Shaping a helical minibinder against a DUF35 domain-containing protein

The site on this DUF35 domain-containing protein from bacteria poses a problem of mixed chemistry. Its strands expose hydrophobic and polar groups side by side, and its loops carry prolines and charges of both signs. A binder must cover the nonpolar surface while finding partners for the polar groups it buries. All structures and changes in binding described here are predicted, not measured.

Target sequence: MSPEIANHWRLRKQRLRLIGEICLNCEVVIFPPRDICPNCNQEARTPYELSGKGNVESWALVDRDEAPPRFKKQAPYIVAHIRTEEGPVITARLTDLNWREIKVPDGNGDWFWRKEYDVKKGMPVEAVTRLYFEDGERGPLIYGYKFRPPIRQITQTGSPVHSQGSS

Starting binder, 76 residues: MLEEILKKLKEARNKAHDLWDNLLKEHWEAKEKGGDPNARALFIFVIYAFHLYNMLFELIEKVKEEIKKEKEKENQ

Backbone model:
């Protein structure tokens, strides 16, 4: 294991797990971590690992002009605001979405193909670990959570289902 | 003085978290009114506030790493 990979393991644990907090006074779940309960202002440092399950409340395709500088080269990509089972909303990219191509007029009497991703308000999603970006040409790979549609267990219910990852 | 810097960064992180929460509420209110032209812009603002929080979180983790390295050198 390279020294840079080893150095990133502590940061990876924080990025790879949805570790929030729970306020022992209010019993609210807090994400992302902030040490202080936003409801009652008491100290709330008790770790709480969220299940990673939730539903899309809103989403948008983020283009290059809109993307934060750190992520412009990865645009376009889809971001969602996800209501978790535990209550907090998480802002995160979606991945592993089914998609199809559609024709879109180009304004000049022609058309071009565009991917249309299968995303709807209310759809269930779950957290997964995915590559976010490379930290420089020779730096380490940076991983974090993204959300995807749930994967059916094919060995329990019947015929295989094929899906193709995207991000 | 890394510990004092860490304390100040955690305060800044919490202000970024508050901003993110407030922008998210504004976004939901704009969506509920229907046709509010600000709903898209607020969606984007929430994304940037989230990244601000994450940048502060990353810096906090780097400072924690430097504090840990100093303690390891003291124990040699």
């Amino acid at each position: 294991m390279s020294p840079e990979i080893a150095n990133h393991w502590r940061l990876r644990k924080q990025r790879l797990r949805l570790i929030g907090e729970i306020c022992l006074n209010c019993e609210v779940v807090i994400f992302p971590p902030r040490d202080i309960c936003p409801n009652c202002n008491q100290e709330a440092r008790t770790p709480y690992e969220l299940s990673g399950k939730g539903n899309v409340e809103s989403w948008a395709l983020v283009d290059r002009d809109e993307a934060p500088p750190r992520f412009k080269k990865q645009a376009p990509y889809i971001v969602a605001h996800i209501r978790t089972e535990e209550g907090p909303v998480i802002t995160a990219r979606l991945t592993d979405l089914n998609w199809r191509e559609i024709k879109v007029p180009d304004g000049n009497g022609d058309w071009f193909w565009r991917k249309e991703y299968d995303v709807k308000k209310g759809m269930p999603v779950e957290a997964v670990t995915r590559l976010y970006f490379e930290d420089g040409e020779r730096g380490p790979l940076i991983y974090g959570y993204k959300f995807r549609p749930p994967i059916r267990q094919i060995t329990q219910t019947g015929s295989p289902v094929h899906s193709q990852g995207s991000s | 003085m890394l510990e004092e810097i860490l304390k100040k960064l955690k305060e800044a992180r919490n202000k970024a978290h508050d901003l993110w929460d407030n922008l998210l509420k504004e976004h939901w209110e704009a969506k509920e009114k229907g046709g509010d032209p600000n709903a898209r812009a607020l969606f984007i603002f929430v994304i940037y506030a989230f990244h601000l929080y994450n940048m502060l979180f990353e810096l906090i983790e780097k400072v924690k790493e430097e504090i840990k390295k100093e303690k390891e050198k003291e124990n040699q």

Two binder helices meet the site. Helix 1 runs from the target's Pro32 to Asp35 loop across its strands, while helix 2 covers the strands and the target's Glu66 to Phe71 loop. Every edit is in the binder, and each mutant is built on the current lead, initially the starting design.

The pair p.His51Asp + p.Phe57Gln pushes predicted binding upward. On helix 2, His51 rests against target Pro68 and Phe71, whereas Asp51 keeps the latter contact and forms a salt bridge with target Arg70. Position 57 has no steady contact either way, so charge pairing is the likelier cause, though it is not isolated. This mutant becomes the current lead.

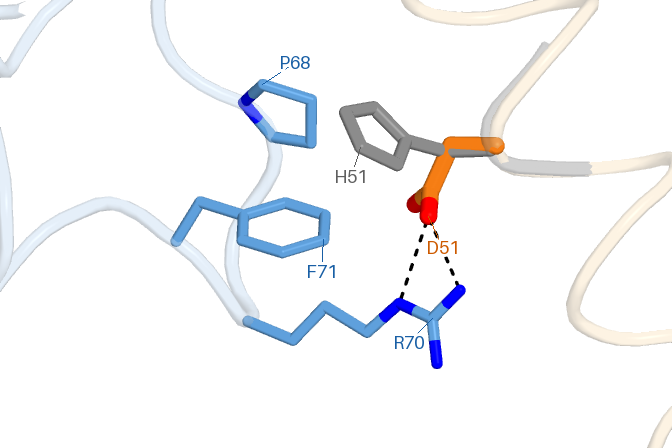
The p.His51Asp edit, with the old side chain gray, the new one orange, and target Pro68, Arg70 and Phe71 blue. In every panel, a dashed line is a polar contact in that particular model; the text goes by what most predictions agree on, which may be fewer bonds.

The p.Ile47Met + p.Asp51Tyr mutant is predicted to bind about as well as the current lead. Met47 additionally reaches target Val62, while Tyr51 trades the salt bridge for packing against target Pro68 and Phe71. Added nonpolar contact may offset the lost charge pair. Neither edit is kept.

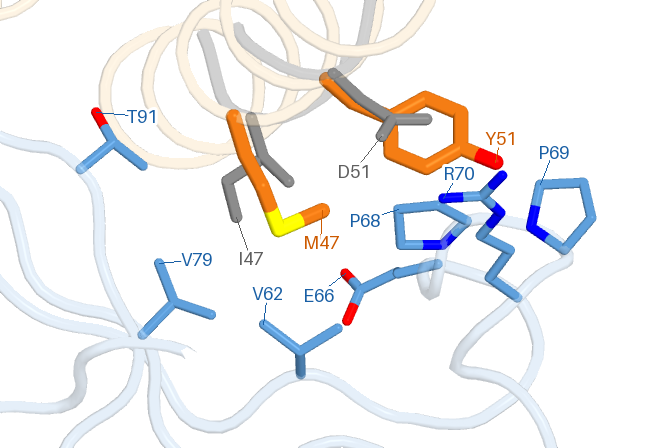
The p.Ile47Met + p.Asp51Tyr edits beside target Val62, Pro68, Arg70 and Val79.

For p.Lys10Arg + p.Arg13Phe + p.Phe43Thr + p.Lys69Ser, the modelled interface is far worse than that of the current lead. The mutant cannot be placed reliably on the target. Removing Arg13's salt bridge to target Asp35 and Phe43's broad cover of the strands could both contribute, but the four edits cannot be separated.

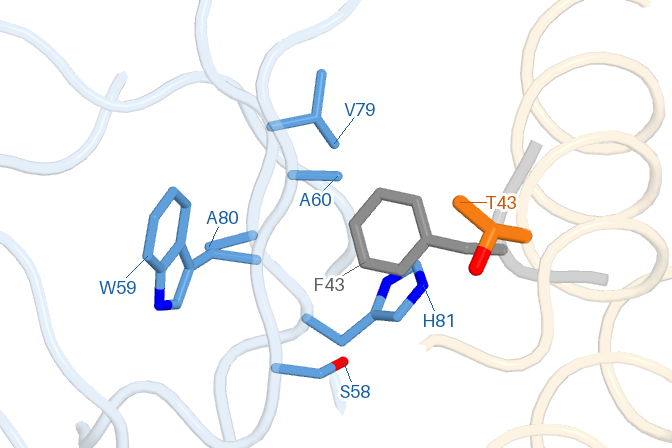
The p.Phe43Thr edit, laid onto the earlier design's pose, near target Trp59, Val79 and His81.

The p.Arg13Pro mutant shows greatly reduced predicted binding. Arg13, on helix 1, lies against target Arg34 and pairs with target Asp35. Proline does neither, and binder Phe50 also loses its packing. Since proline lacks a backbone amide hydrogen, it may disturb the helix as well.

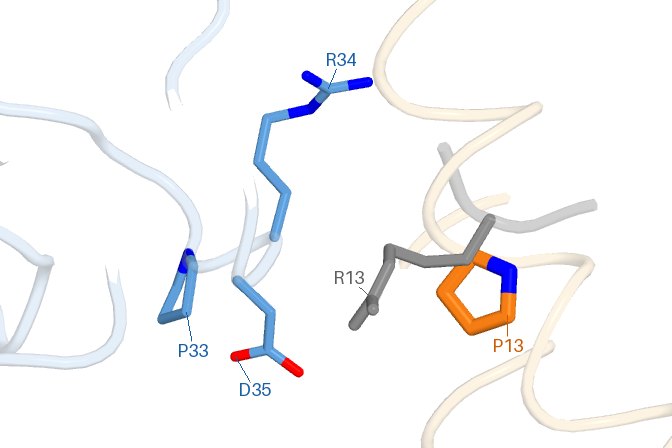
The p.Arg13Pro edit beside target Pro33, Arg34 and Asp35.

With p.His27Leu + p.Ile47Glu + p.Tyr53Glu + p.Glu65Leu, the computed interaction suffers severely, and no trustworthy bound arrangement emerges. In the current lead, His27 hydrogen-bonds to target Ser58, Ile47 covers target Pro68 and Val79, and Tyr53 covers target Pro32 and Pro33. Placing carboxylates against these nonpolar patches is plausibly part of the cost.

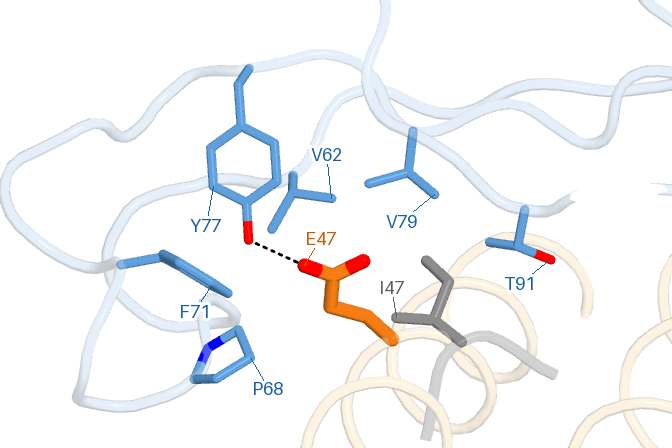
The p.Ile47Glu edit among target Val62, Pro68, Phe71 and Val79.

The set p.Phe43Leu + p.Asn54Gly + p.Glu58Pro + p.Lys68Leu pushes predicted binding sharply downward. Leu43 retains only target Ala60 and His81 from the patch beneath the aromatic ring, and Pro58 gives up a salt bridge to target Arg70. Glycine and proline may also destabilize helix 2, so no single edit takes the blame.

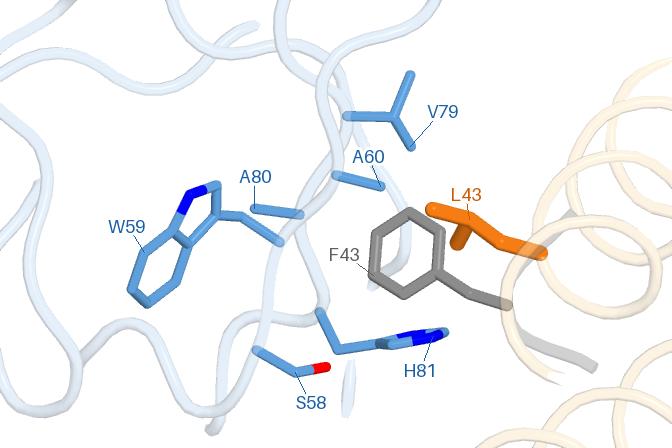
The p.Phe43Leu edit over target Ser58, Trp59, Ala60, Val79 and His81.

The p.Lys10Leu + p.Leu24Val mutant is expected to bind the target worse. Position 10 only grazes target Asp35 in either form, but Val24 loses leucine's contacts with target His81 and Val89. Valine is probably too short to reach the strands from helix 1.

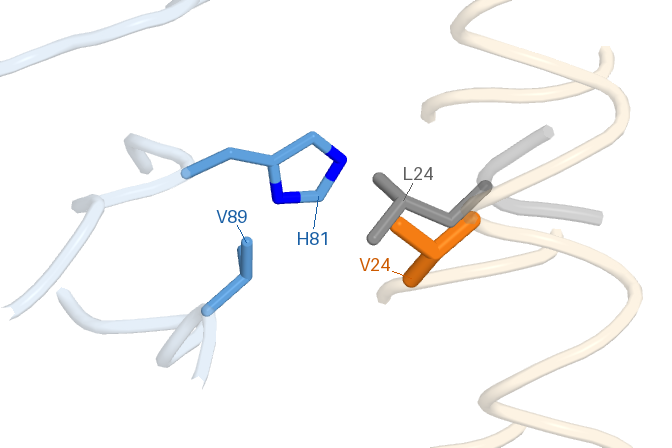
The p.Leu24Val edit opposite target His81 and Val89.

For p.Arg13Leu + p.Met55Tyr, the predicted interface is worse than that of the current lead. Leu13 cannot pair with target Asp35, and Tyr55 only brushes target Arg70, against which methionine packs. A new salt bridge from binder Asp21 to target Arg34 apparently fails to compensate. Together with the proline mutant, this suggests that Arg13's side chain matters.

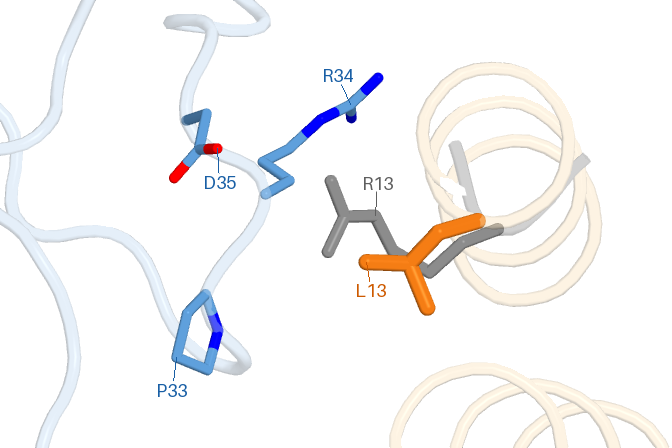
The p.Arg13Leu edit near target Pro33, Arg34 and Asp35.

The p.Ile44Val mutant shows essentially unchanged predicted binding. Both side chains lean from helix 2 onto target Glu66, so isoleucine's extra carbon seems dispensable. The current lead stays.

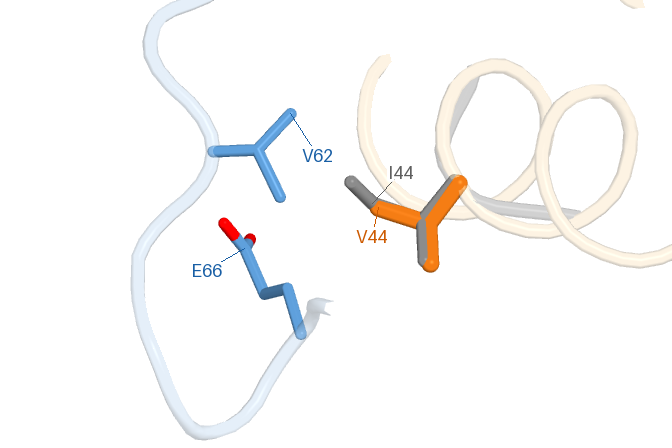
The p.Ile44Val edit beside target Val62 and Glu66.

With p.Ile44His + p.Met55Asp, the modelled interaction suffers. His44 scarcely meets target Glu66, and Asp55 loses methionine's contact with target Arg70. Binder Ile47 and Tyr48 also shed contacts with this loop, which suggests that histidine may unsettle its neighbours, although its effect is not isolated.

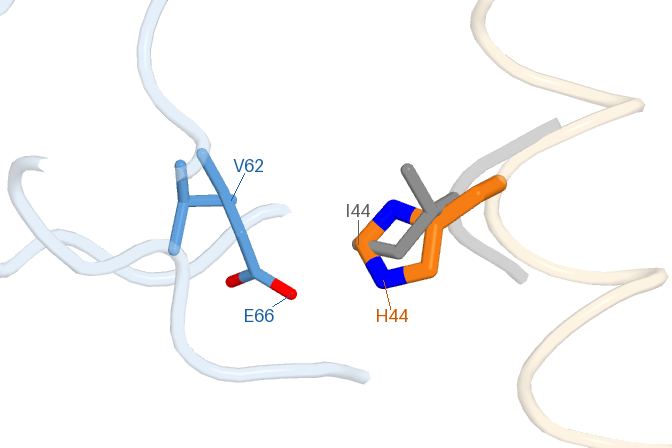
The p.Ile44His edit beside target Val62 and Glu66.

The edit p.Trp20Tyr pushes predicted binding upward. On helix 1, Trp20 touches target Pro32 and Val89 and hydrogen-bonds to target Thr91. Tyr20 keeps a bond to that threonine and adds hydrogen bonds to the backbone of target Val89 and Thr91. Its hydroxyl can both donate and accept, which probably suits this exposed stretch of strand. The edit joins the current lead.

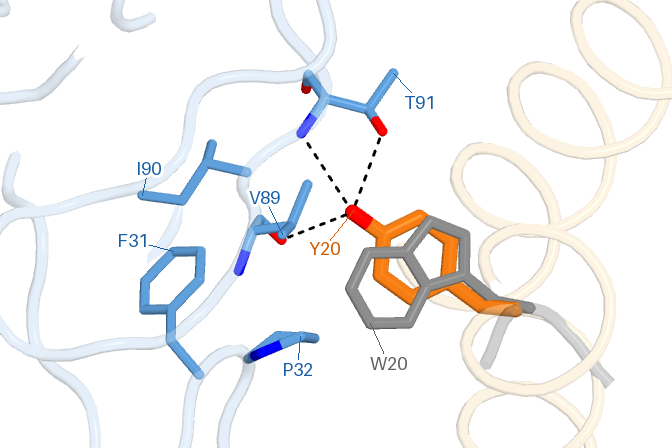
The p.Trp20Tyr edit among target Pro32, Val89, Ile90 and Thr91.

The p.Glu61Phe mutant is computed to bind about the same. Neither side chain at this helix 2 position makes steady contact with the target, so the ring appears to add nothing, and it is not kept.

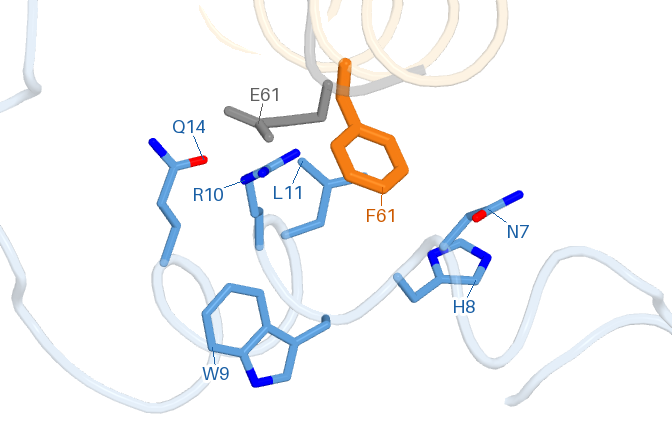
The p.Glu61Phe edit with target His8, Trp9, Leu11 and Gln14.

For p.Glu61Tyr + p.Glu65Gly, the modelled interface is roughly equal to that of the current lead. Both positions lack lasting target contacts before and after, consistent with their lying outside the binding surface. Neither edit is retained.

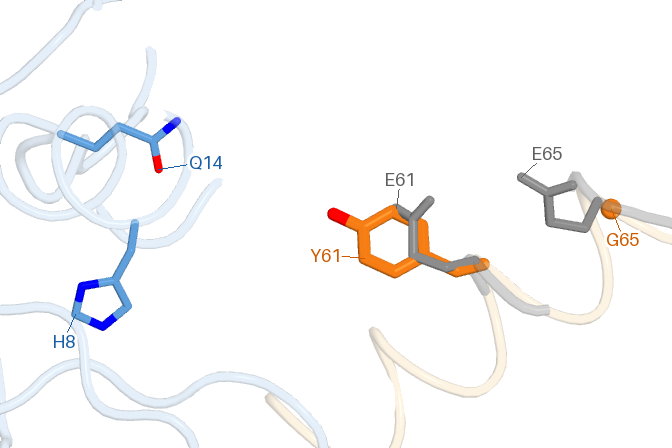
The p.Glu61Tyr + p.Glu65Gly edits with target His8 and Gln14.

The p.Val46Thr + p.Phe50Trp + p.Met55Val + p.Lys62Met mutant shows improved predicted binding. Thr46 preserves valine's packing against target His81 and adds a hydrogen bond to it. Phe50 meets target Pro32 and Thr91, whereas the larger Trp50 also reaches target Phe31 and Ile90 and hydrogen-bonds to the target's Thr91 backbone. Val55 largely withdraws from target Arg70, and position 62 remains out of contact. Positions 46 and 50 are thus the likely contributors, though neither is tested alone. All four edits enter the current lead.

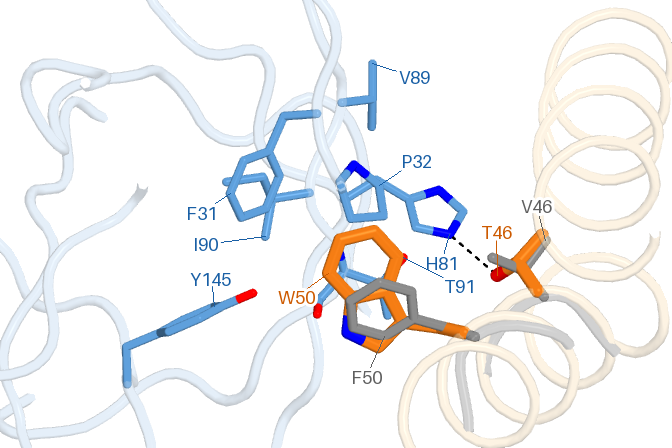
The p.Val46Thr + p.Phe50Trp edits among target Phe31, Pro32, His81, Ile90 and Thr91.

With p.Val55Asp, the predicted interaction is essentially unaffected. Valine only skims target Arg70, while Asp55 forms a salt bridge with it, but binder Glu58 loses its own. One charge pair seems simply to replace another, and the edit is not kept.

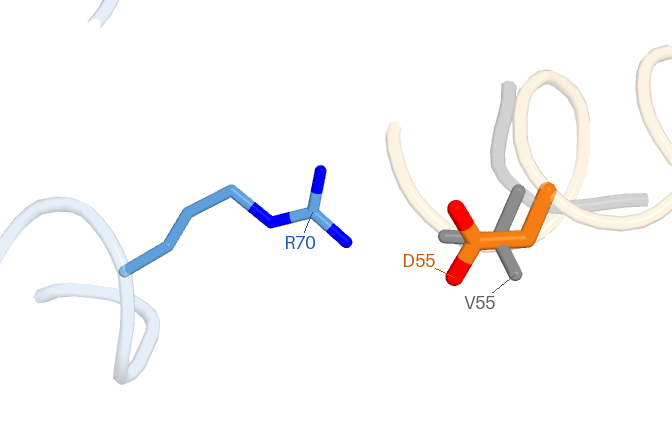
The p.Val55Asp edit beside target Arg70.

The set p.Leu24Ala + p.Arg40His + p.Asp51Asn + p.Glu58Leu pushes predicted binding steeply downward. Ala24 hardly reaches the strands, and His40 loses arginine's salt bridge to target Glu66 and hydrogen bond to the target's Leu61 backbone. Asn51 and Leu58 abandon the charge pairing with target Arg70. These losses probably accumulate, but their shares are unknown.

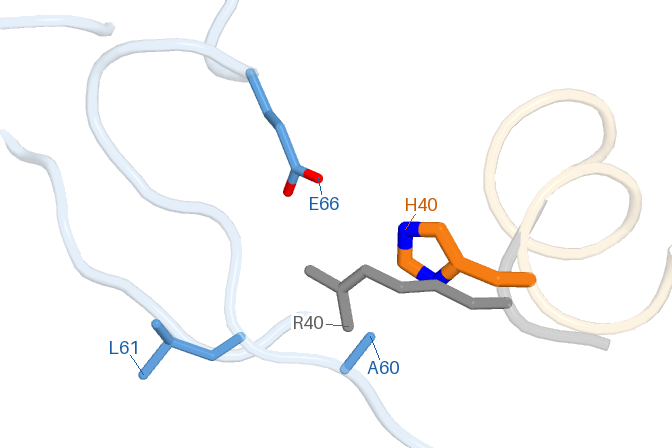
The p.Arg40His edit near target Ala60, Leu61 and Glu66.

The best design carries p.Trp20Tyr + p.Val46Thr + p.Phe50Trp + p.His51Asp + p.Met55Val + p.Phe57Gln + p.Lys62Met and is predicted to bind far better than the start, with a confidently modelled interface.

Final binder: MLEEILKKLKEARNKAHDLYDNLLKEHWEAKEKGGDPNARALFIFTIYAWDLYNVLQELIEMVKEEIKKEKEKENQ

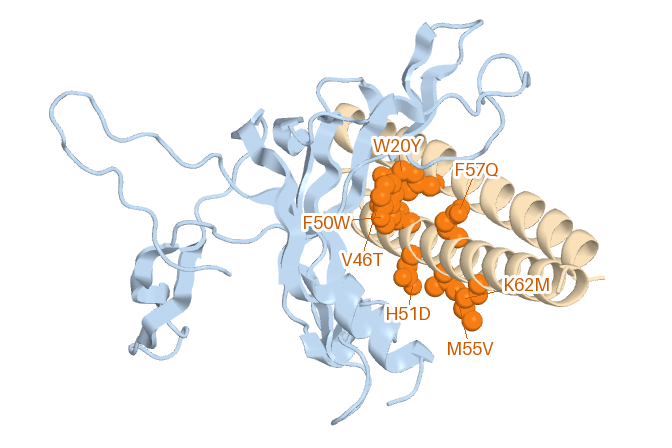
The final complex, with the target pale blue, the binder pale orange and side chains that differ from the start as orange spheres.

At the centre of this site, the predictions favor binder side chains that pack and hydrogen-bond at once. The clearest case is Tyr20 against target Val89 and Thr91, while Trp50 and Thr46 have support only as part of a group. Nonpolar cover comes from an aromatic ring at binder position 43 and sufficiently long aliphatic side chains at 24 and 47, with Tyr48 and Tyr53 lying against the target's loop prolines.

Around that centre, the predictions favor complementary charges: binder Arg13 for target Asp35, binder Arg40 for target Glu66, and binder Asp51 and Glu58 for target Arg70. Binder Asn14, His17 and Asp18 engage target Arg34 but remain untested. A further acid at 55 or an aromatic ring at 61 brings no predicted gain. The changes to avoid, judged mostly from combined edits, are removing the charge pairs, shrinking positions 24 and 43, setting acids against nonpolar patches, and placing proline within the contacting helices.